The target is a nitrate reductase from Pseudomonadota, or possibly one domain of it.

Target sequence: MLKTTSRNAGKIEAVRQIKDWTRERFGLDDEVPVMVAEVACGLPGCPPIETIVTFWTAPETRHAFKAFKPATDVTVDDLPPSWMKNAIISDRDDLSCC

The binder is a nanobody of 126 residues, with this starting sequence: EVQLVESGGGLVQAGDSLRLSCTASGRLSSNDAVAWFRQAPGKEREFVSVIYLGNGRTDYADSVRGRFSISADSAKNTVYLQMNSLKPEDTAVYYCAVPPIFRSGGGYYYKKEPHWGQGTQVTVSS

Computed backbone of the complex, before any changes:
Amino acid sequence: MLKTTSRNAGKIEAVRQIKDWTRERFGLDDEVPVMVAEVACGLPGCPPIETIVTFWTAPETRHAFKAFKPATDVTVDDLPPSWMKNAIISDRDDLSCC
Amino acid sequence: EVQLVESGGGLVQAGDSLRLSCTASGRLSSNDAVAWFRQAPGKEREFVSVIYLGNGRTDYADSVRGRFSISADSAKNTVYLQMNSLKPEDTAVYYCAVPPIFRSGGGYYYKKEPHWGQGTQVTVSS
Repeated sequence: MLKTTSRNAGKIEAVRQIKDWTRERFGLDDEVPVMVAEVACGLPGCPPIETIVTFWTAPETRHAFKAFKPATDVTVDDLPPSWMKNAIISDRDDLSCC
Repeated sequence: EVQLVESGGGLVQAGDSLRLSCTASGRLSSNDAVAWFRQAPGKEREFVSVIYLGNGRTDYADSVRGRFSISADSAKNTVYLQMNSLKPEDTAVYYCAVPPIFRSGGGYYYKKEPHWGQGTQVTVSS
């Protein structure tokens, strides 16, 4: 049995937690793909790291929201409320920051 | 910053209808959403309904779905909440707000602190 002792353990756990919160908040079953990514931003006045969360309720229906902080700093209060599920539909996976 | 003023509340009987208005002091953007919330005495403020001004999509809390209808009149900078088949449990102060969602690249940023007004009281007697 392989054990992981990665220095990224905190980030791995944060990503799992964000995925779990996202599935719970928006009522997503296990078959809905959910991705969490950190995006670097070099623009003045912007946070240097942003976290973007993306999920697909259908092949062409992409939902996406951001927090302007690293994944390890994201809290449940950073997630949009459940009634915004259809407000965060984006037809592009443009990763421009801030 | 857009300020929103709620009006149209009152005292009605169960089964009655009432229409609330939410009038903006500044121009609402097509990227804006306007939402209604309510707060009954001793309870937390809860979501009621939302309209997305860019595409006209609407959503409702389960407790009001099928009874309440949200609409917008962009010429008047006003959003309406038509409340039908009112029940005593609908008694609350009703607030409208622009939820601060902002398009940011390929996603949306949510800022969780809307600016609350005074609200409008709705009282439904049995």

The target site includes strand residues such as A64, F65 and K66, helical residues such as D77, N86 and A87, and loop residues such as F68, W83, M84 and R92. Numbering is sequential along each chain and follows no antibody scheme. Every statement about structure or binding here rests on computation rather than experiment. Each design makes substitutions in the parent sequence, meaning the best binder so far.

## Design 1

The substitutions are V to T at position 50, in CDR2, and Y to R at position 110, in CDR3. Predicted affinity appears lower than that of the parent sequence. Both side chains become more polar, but neither binder can be placed reliably on the target, so contacts cannot explain the loss.

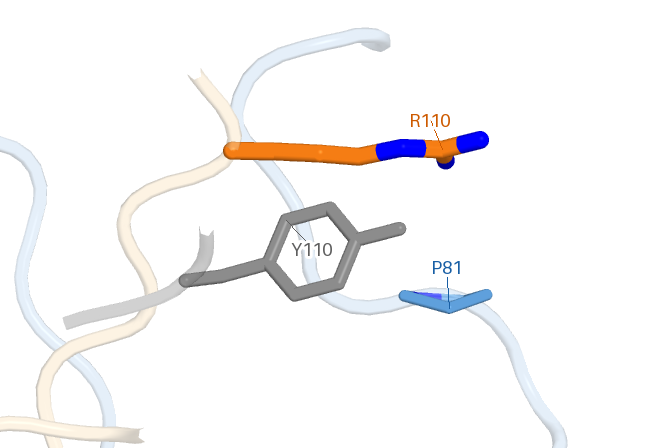
Y to R at position 110 near target P81, with the old binder laid onto the new pose (old side chain gray, new orange, target residues blue). Throughout, dashed lines are the polar contacts of just the one model drawn; only those that persist from model to model count as bonds in the text.

## Design 2

G to S at position 106, in CDR3, shows reduced binding in the prediction. Serine restricts the backbone more than glycine does, which may matter in a loop, but the binding geometry is too uncertain to tell.

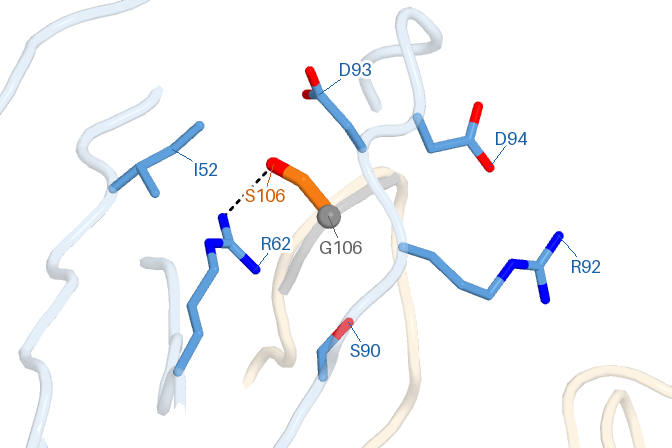
G to S at position 106, with target I52, R62, R92 and D94.

## Design 3

Y to W at position 52 with R to E at position 57 is predicted to reduce affinity. CDR2 receives a larger ring and a reversed charge together. With no dependable pose, the cause stays open.

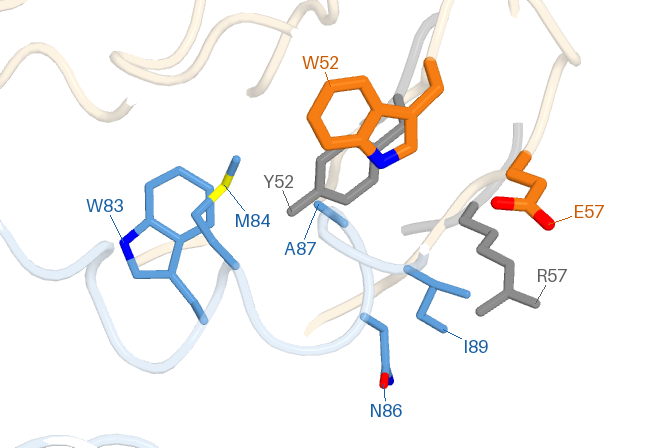
Y to W at position 52 and R to E at position 57, with target W83, N86, A87 and I89.

## Design 4

For P to F at position 114, in CDR3, the computed result is approximate parity with the parent sequence. Exchanging rigid proline for an aromatic side chain still gives no well-defined complex. The starting sequence remains the parent.

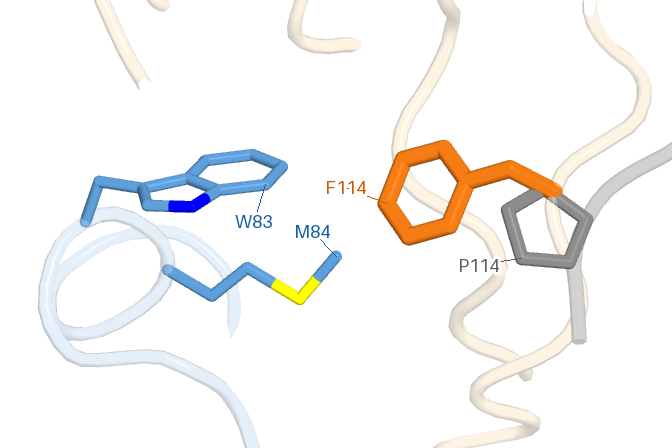
P to F at position 114, with target W83 and M84.

## Design 5

After P to T at position 99 and Y to V at position 109, the binder is expected to show a large gain in affinity. A credible pose now emerges, in which T99 rests against target M84 and V109 against target F68.

Removing proline may free the CDR3 backbone, and compact valine may fit beside the target's ring better than tyrosine. Their contributions cannot be separated. Both enter the parent sequence.

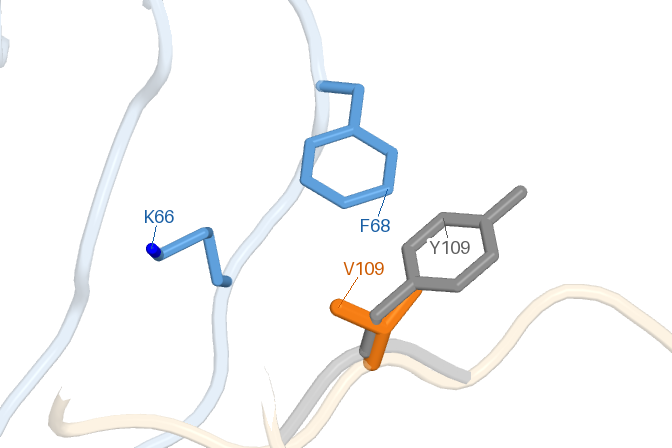
Y to V at position 109, with target K66 and F68.

## Design 6

With G to V at position 107, in CDR3, modelled binding is impaired. Glycine only grazes target I52, A64 and F65, whereas valine packs against target A64, F65 and K66.

Nearby, however, binder S104 stops packing against target K66, and the G106 backbone loses its hydrogen bonds to target R62 and D94. The branched side chain probably displaces its neighbours, costing more than it adds.

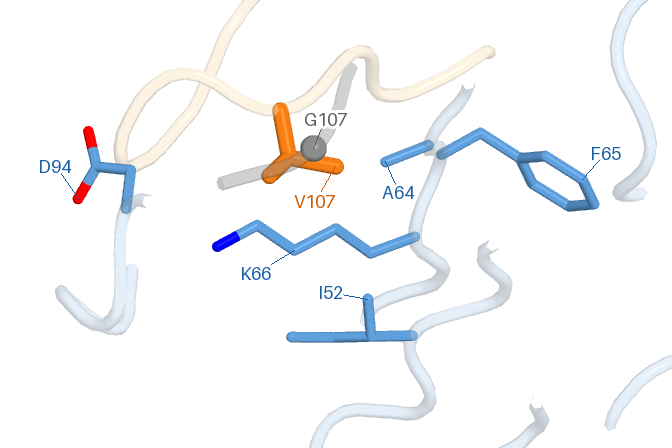
G to V at position 107, with target I52, A64, F65, K66 and D94.

## Design 7

This design combines A to V at position 35, in CDR1, with G to L at position 105, in CDR3. Its predicted affinity appears far lower than the parent's.

In the parent sequence, A35 lies against target W83, and G105 brushes target K66, D94 and S96. The variant has no reliable pose. Either position may lack room for a larger side chain.

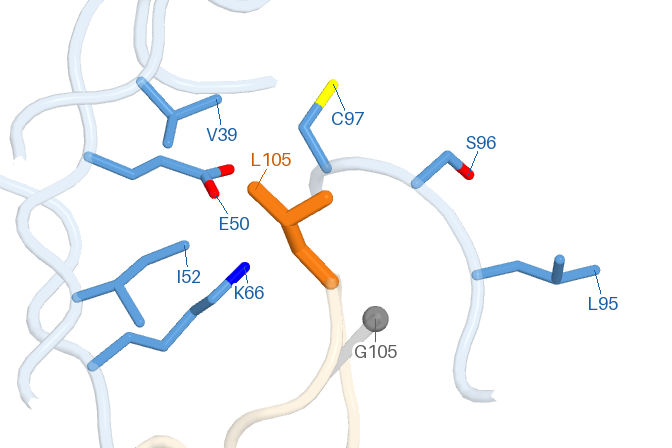
G to L at position 105, with target I52, K66, L95 and S96.

## Design 8

Y to H at position 52 with R to F at position 103 shows greatly improved binding in the prediction. In CDR2, Y52 hydrogen-bonds to the backbone of target W83 and packs against target N86 and A87, while histidine only skims A87. In CDR3, R103 sits against the equally positive target R92. Phenylalanine keeps that packing without the charge and also reaches target S90.

Elsewhere, binder N55 gains a hydrogen bond to the target A87 backbone, I101 meets target P80, and K111 meets target F68. S104 gives up side-chain bonding and packing with target K66, and Y108 leaves target S90. Relief of repulsion is a plausible cause, though neither substitution is tested alone. Both are carried forward.

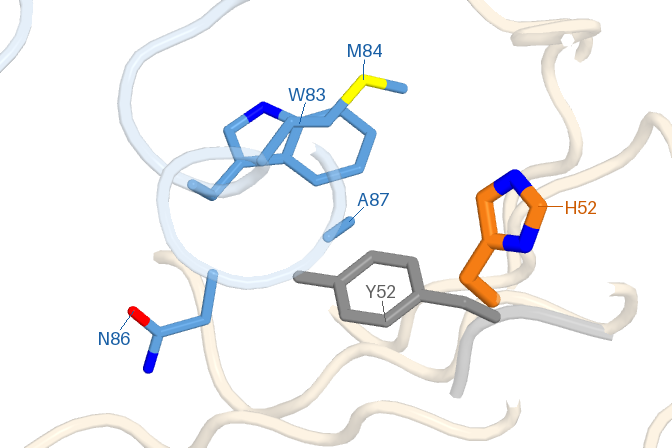
Y to H at position 52, with target W83, M84, N86 and A87.

## Design 9

A to I at position 33, in CDR1, with T to L at position 99 is predicted to reduce affinity sharply. Position 33 trades a faint contact with target M84 for one with target A87. L99 keeps threonine's contact with target M84 and extends to target W83.

Meanwhile, binder A35 and V50 lose their packing against that tryptophan, and N55 loses its bond to target A87. The added bulk may disturb an already snug fit.

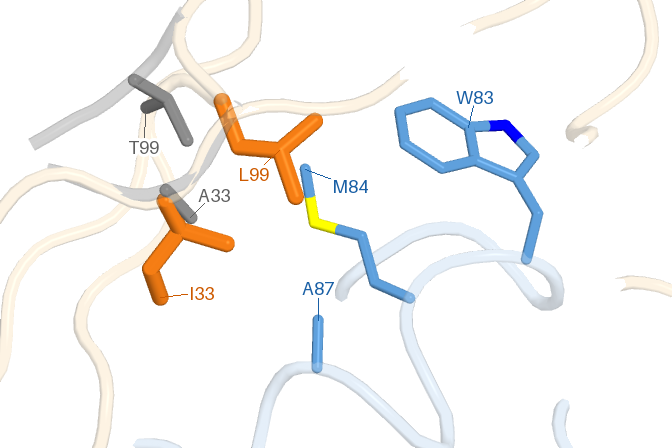
T to L at position 99 and A to I at position 33 near target W83, M84 and A87, with the old binder laid onto the new pose.

## Design 10

For A to W at position 33 with V to M at position 109, the computed result is a large loss in binding. The parent's A33 lightly touches target M84, and its V109 packs against target K66 and F68. The variant cannot be placed with confidence. Crowding at position 33 would fit both this design and the previous one, but each includes another substitution.

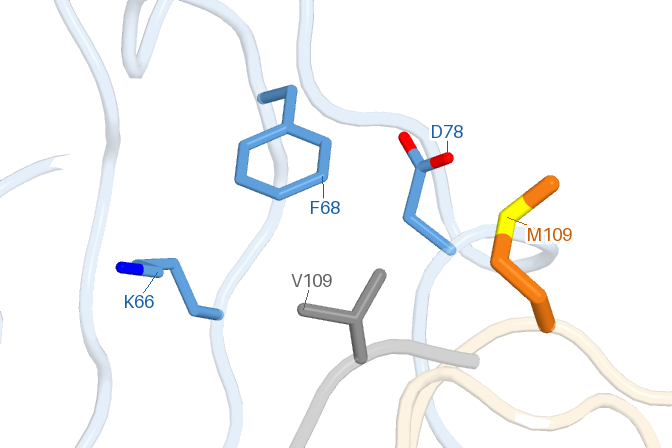
V to M at position 109 near target K66, F68 and D78, with the variant laid onto the earlier design's pose.

## Design 11

After Y to D at position 108, in CDR3, the binder is expected to lose much of its affinity. Y108 pairs its backbone with target strand residues A64 and K66 and packs against target I88. Aspartate holds no lasting contact, and the pose shifts.

Binder R57 gains a salt bridge to target D91 and T99 reaches target W83, but N55, I101 and F103 lose target A87, P80 and S90, respectively. A short, charged side chain probably suits this nonpolar spot poorly.

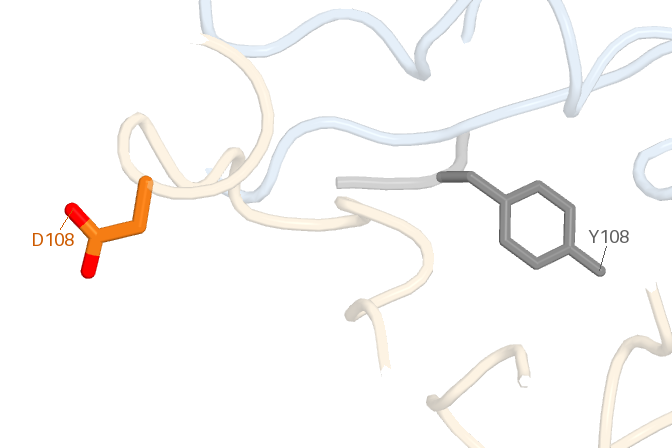
Y to D at position 108, with the old binder laid onto the new pose.

## Design 12

With S to T at position 104 and Y to F at position 108, modelled binding is impaired. T104 keeps serine's hydrogen bonds with target K66 and C98. F108 preserves the strand pairing and extends its packing from target I88 to I89 and S90.

These local contacts do not explain the decline. It may arise elsewhere, since binder N55, I101 and K111 lose target A87, P80 and F68, respectively.

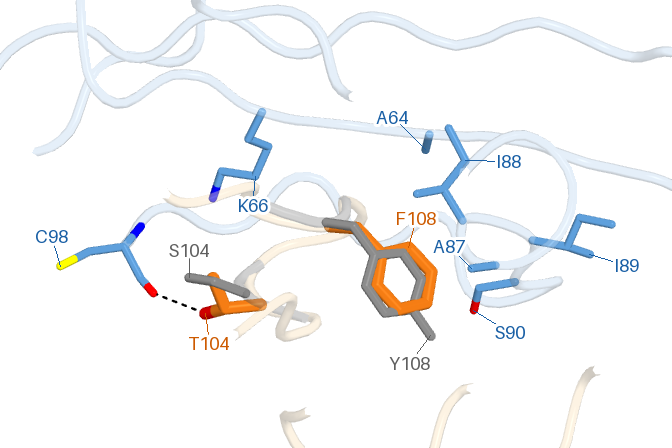
Y to F at position 108 and S to T at position 104, with target A64, K66, I88, S90 and C98.

## Design 13

The substitution is D to R at position 59, in CDR2, and predicted affinity appears far lower. D59 hydrogen-bonds to target N86 and packs against it, whereas arginine leaves the binder without a trustworthy pose. Its greater length, its opposite charge or both may be responsible.

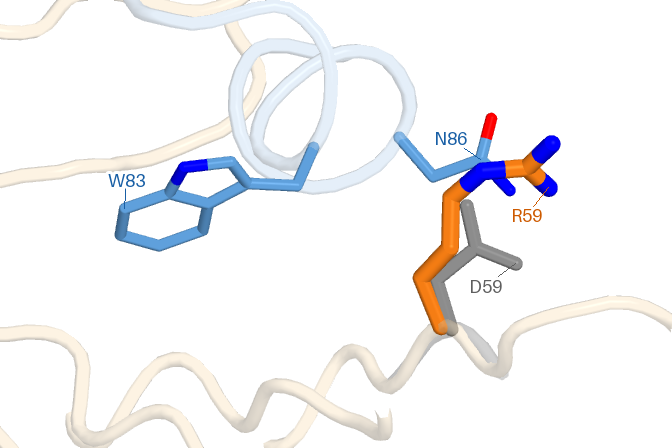
D to R at position 59 near target W83 and N86, with the variant laid onto the earlier design's pose.

## Design 14

S to G at position 104 with G to R at position 105 shows strongly reduced binding in the prediction. Position 104 loses its hydrogen bonds with target K66 and C98. Position 105, previously in only glancing contact, takes over the backbone bond to target K66 and packs against target S96.

Binder I101 moves from target P80 and M84 to A87, Y108 gains contacts with target I89 and S90, and N55 loses its bond to target A87. This suggests that CDR3 settles into a less favorable arrangement.

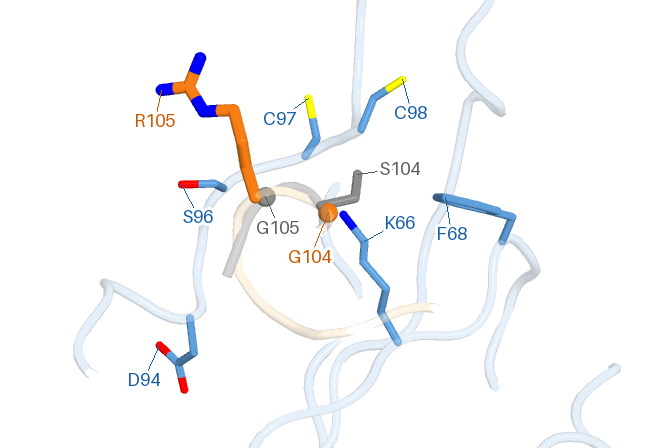
G to R at position 105 and S to G at position 104, with target K66, F68, S96 and C98.

## Design 15

F to L at position 102 with Y to L at position 108 is predicted to reduce affinity greatly. F102 packs against target F68, but leucine there finds no stable partner. L108 retains the strand pairing and the contact with target I88.

Binder S104 gains a hydrogen bond to target K66, while N55, I101 and K111 lose the same contacts as in design 12. Lost aromatic packing at position 102 may contribute, although it is not isolated.

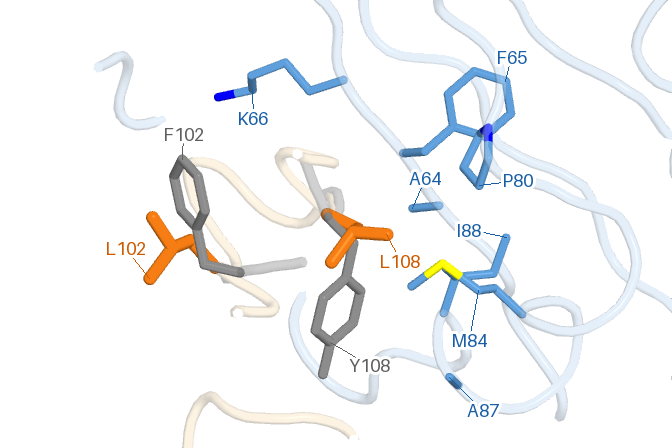
Y to L at position 108 and F to L at position 102, with target A64, K66, P80, M84 and I88.

## Design 16

For H to F at position 52 with F to R at position 103, the computed result is a loss in binding. F52 packs against target M84 and A87, making more contact than histidine. R103 gives up target S90 and again puts positive charge beside target R92.

Binder S104 gains a bond to target K66, but N55 loses its bond to target A87, and D59 and I101 stop packing against target N86 and P80, respectively. Repulsion fits both this result and design 8, though position 52 changes each time.

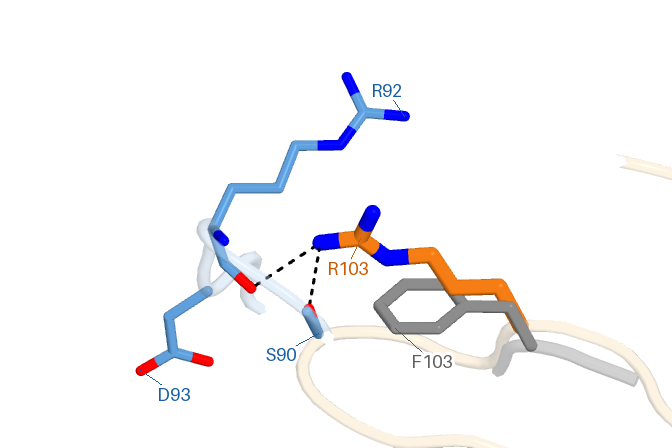
F to R at position 103, with target S90, R92 and D93.

## Design 17

After P to F at position 114, now made in the current parent sequence, the binder is expected to gain affinity. Both residues pack against target W83, but phenylalanine offers the indole a broader surface.

Binder K112 gains packing and a salt bridge with target D77, and the T58 backbone bonds to target N86. D59 loses its hydrogen bond to that asparagine, and K111 leaves target F68. The same substitution is about neutral in design 4, so its benefit seems to depend on the intervening changes. It joins the parent sequence.

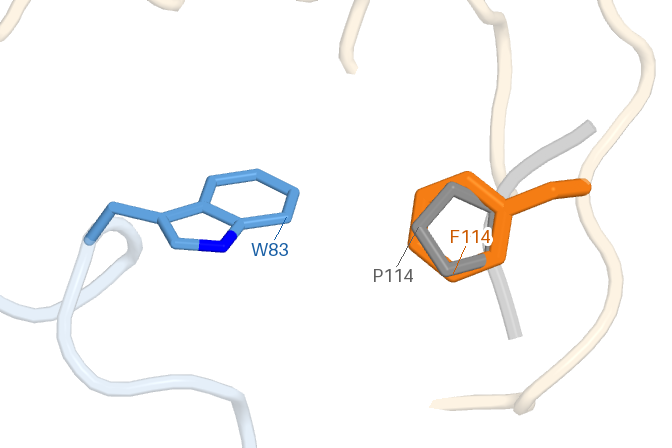
P to F at position 114, with target W83.

## Design 18

With N to D at position 55 and R to G at position 57, modelled binding is severely impaired. N55 hydrogen-bonds to the target A87 backbone, and R57 lies along target N86, A87 and I89. Neither replacement keeps a steady contact, and binder H52 and T58 also lose target A87 and N86, respectively.

Aspartate lacks asparagine's side-chain hydrogen-bond donor, and glycine has no side chain to pack, so either could loosen CDR2.

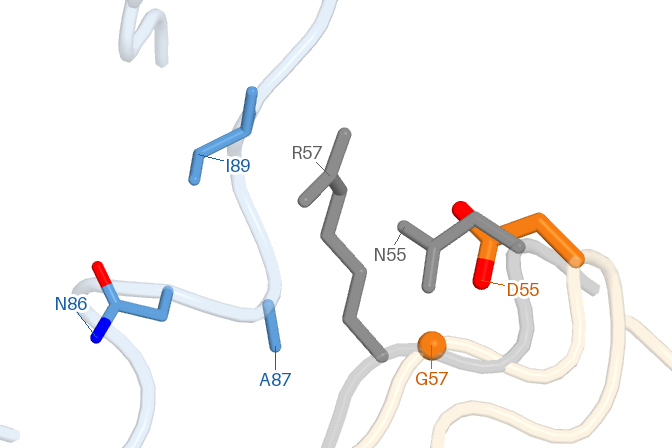
R to G at position 57 and N to D at position 55, with target N86, A87 and I89.

## What the predictions favor

Design 17 is the best overall, with a confident modelled interface and far better predicted binding than the start. It carries Y to H at position 52, P to T at position 99, R to F at position 103, Y to V at position 109 and P to F at position 114.

Final sequence: EVQLVESGGGLVQAGDSLRLSCTASGRLSSNDAVAWFRQAPGKEREFVSVIHLGNGRTDYADSVRGRFSISADSAKNTVYLQMNSLKPEDTAVYYCAVTPIFFSGGGYVYKKEFHWGQGTQVTVSS

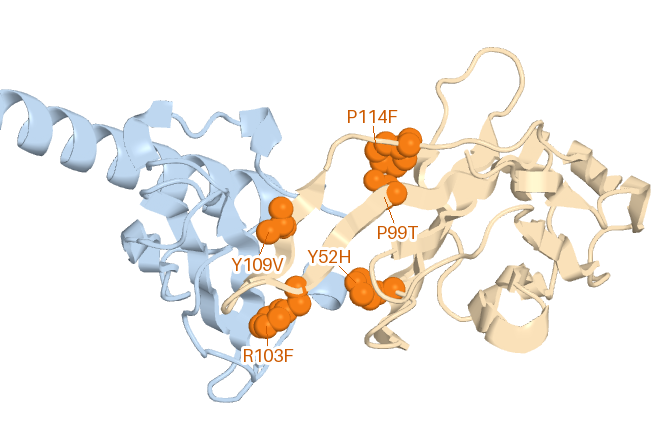
The whole final complex, with the target pale blue, the binder pale orange and side chains that differ from the start as orange spheres.

The predictions favor a nonpolar cradle for target W83, formed by binder A35, V50 and F114 with framework F37 and F47. Binder I101 and Y110 cover the neighbouring target M84. Along the target strand, they favor backbone hydrogen bonds from S104, G106 and Y108, with glycines at positions 105 to 107 and tyrosine against target I88.

They also favor aromatic F102 and compact V109 against target F68, an uncharged ring at position 103 beside target R92, and positive K112 opposite target D77. In CDR2, H52, the N55 amide, the long R57 side chain and the T58 backbone hold the target helix at N86 and A87.

The changes to avoid on single-substitution evidence are arginine at position 59, valine at 107, aspartate at 108 and, in the starting background, serine at 106. Added bulk at positions 33, 35, 99 and 105, and arginine at 103, are also disfavored in the predictions, though only on the evidence of paired substitutions.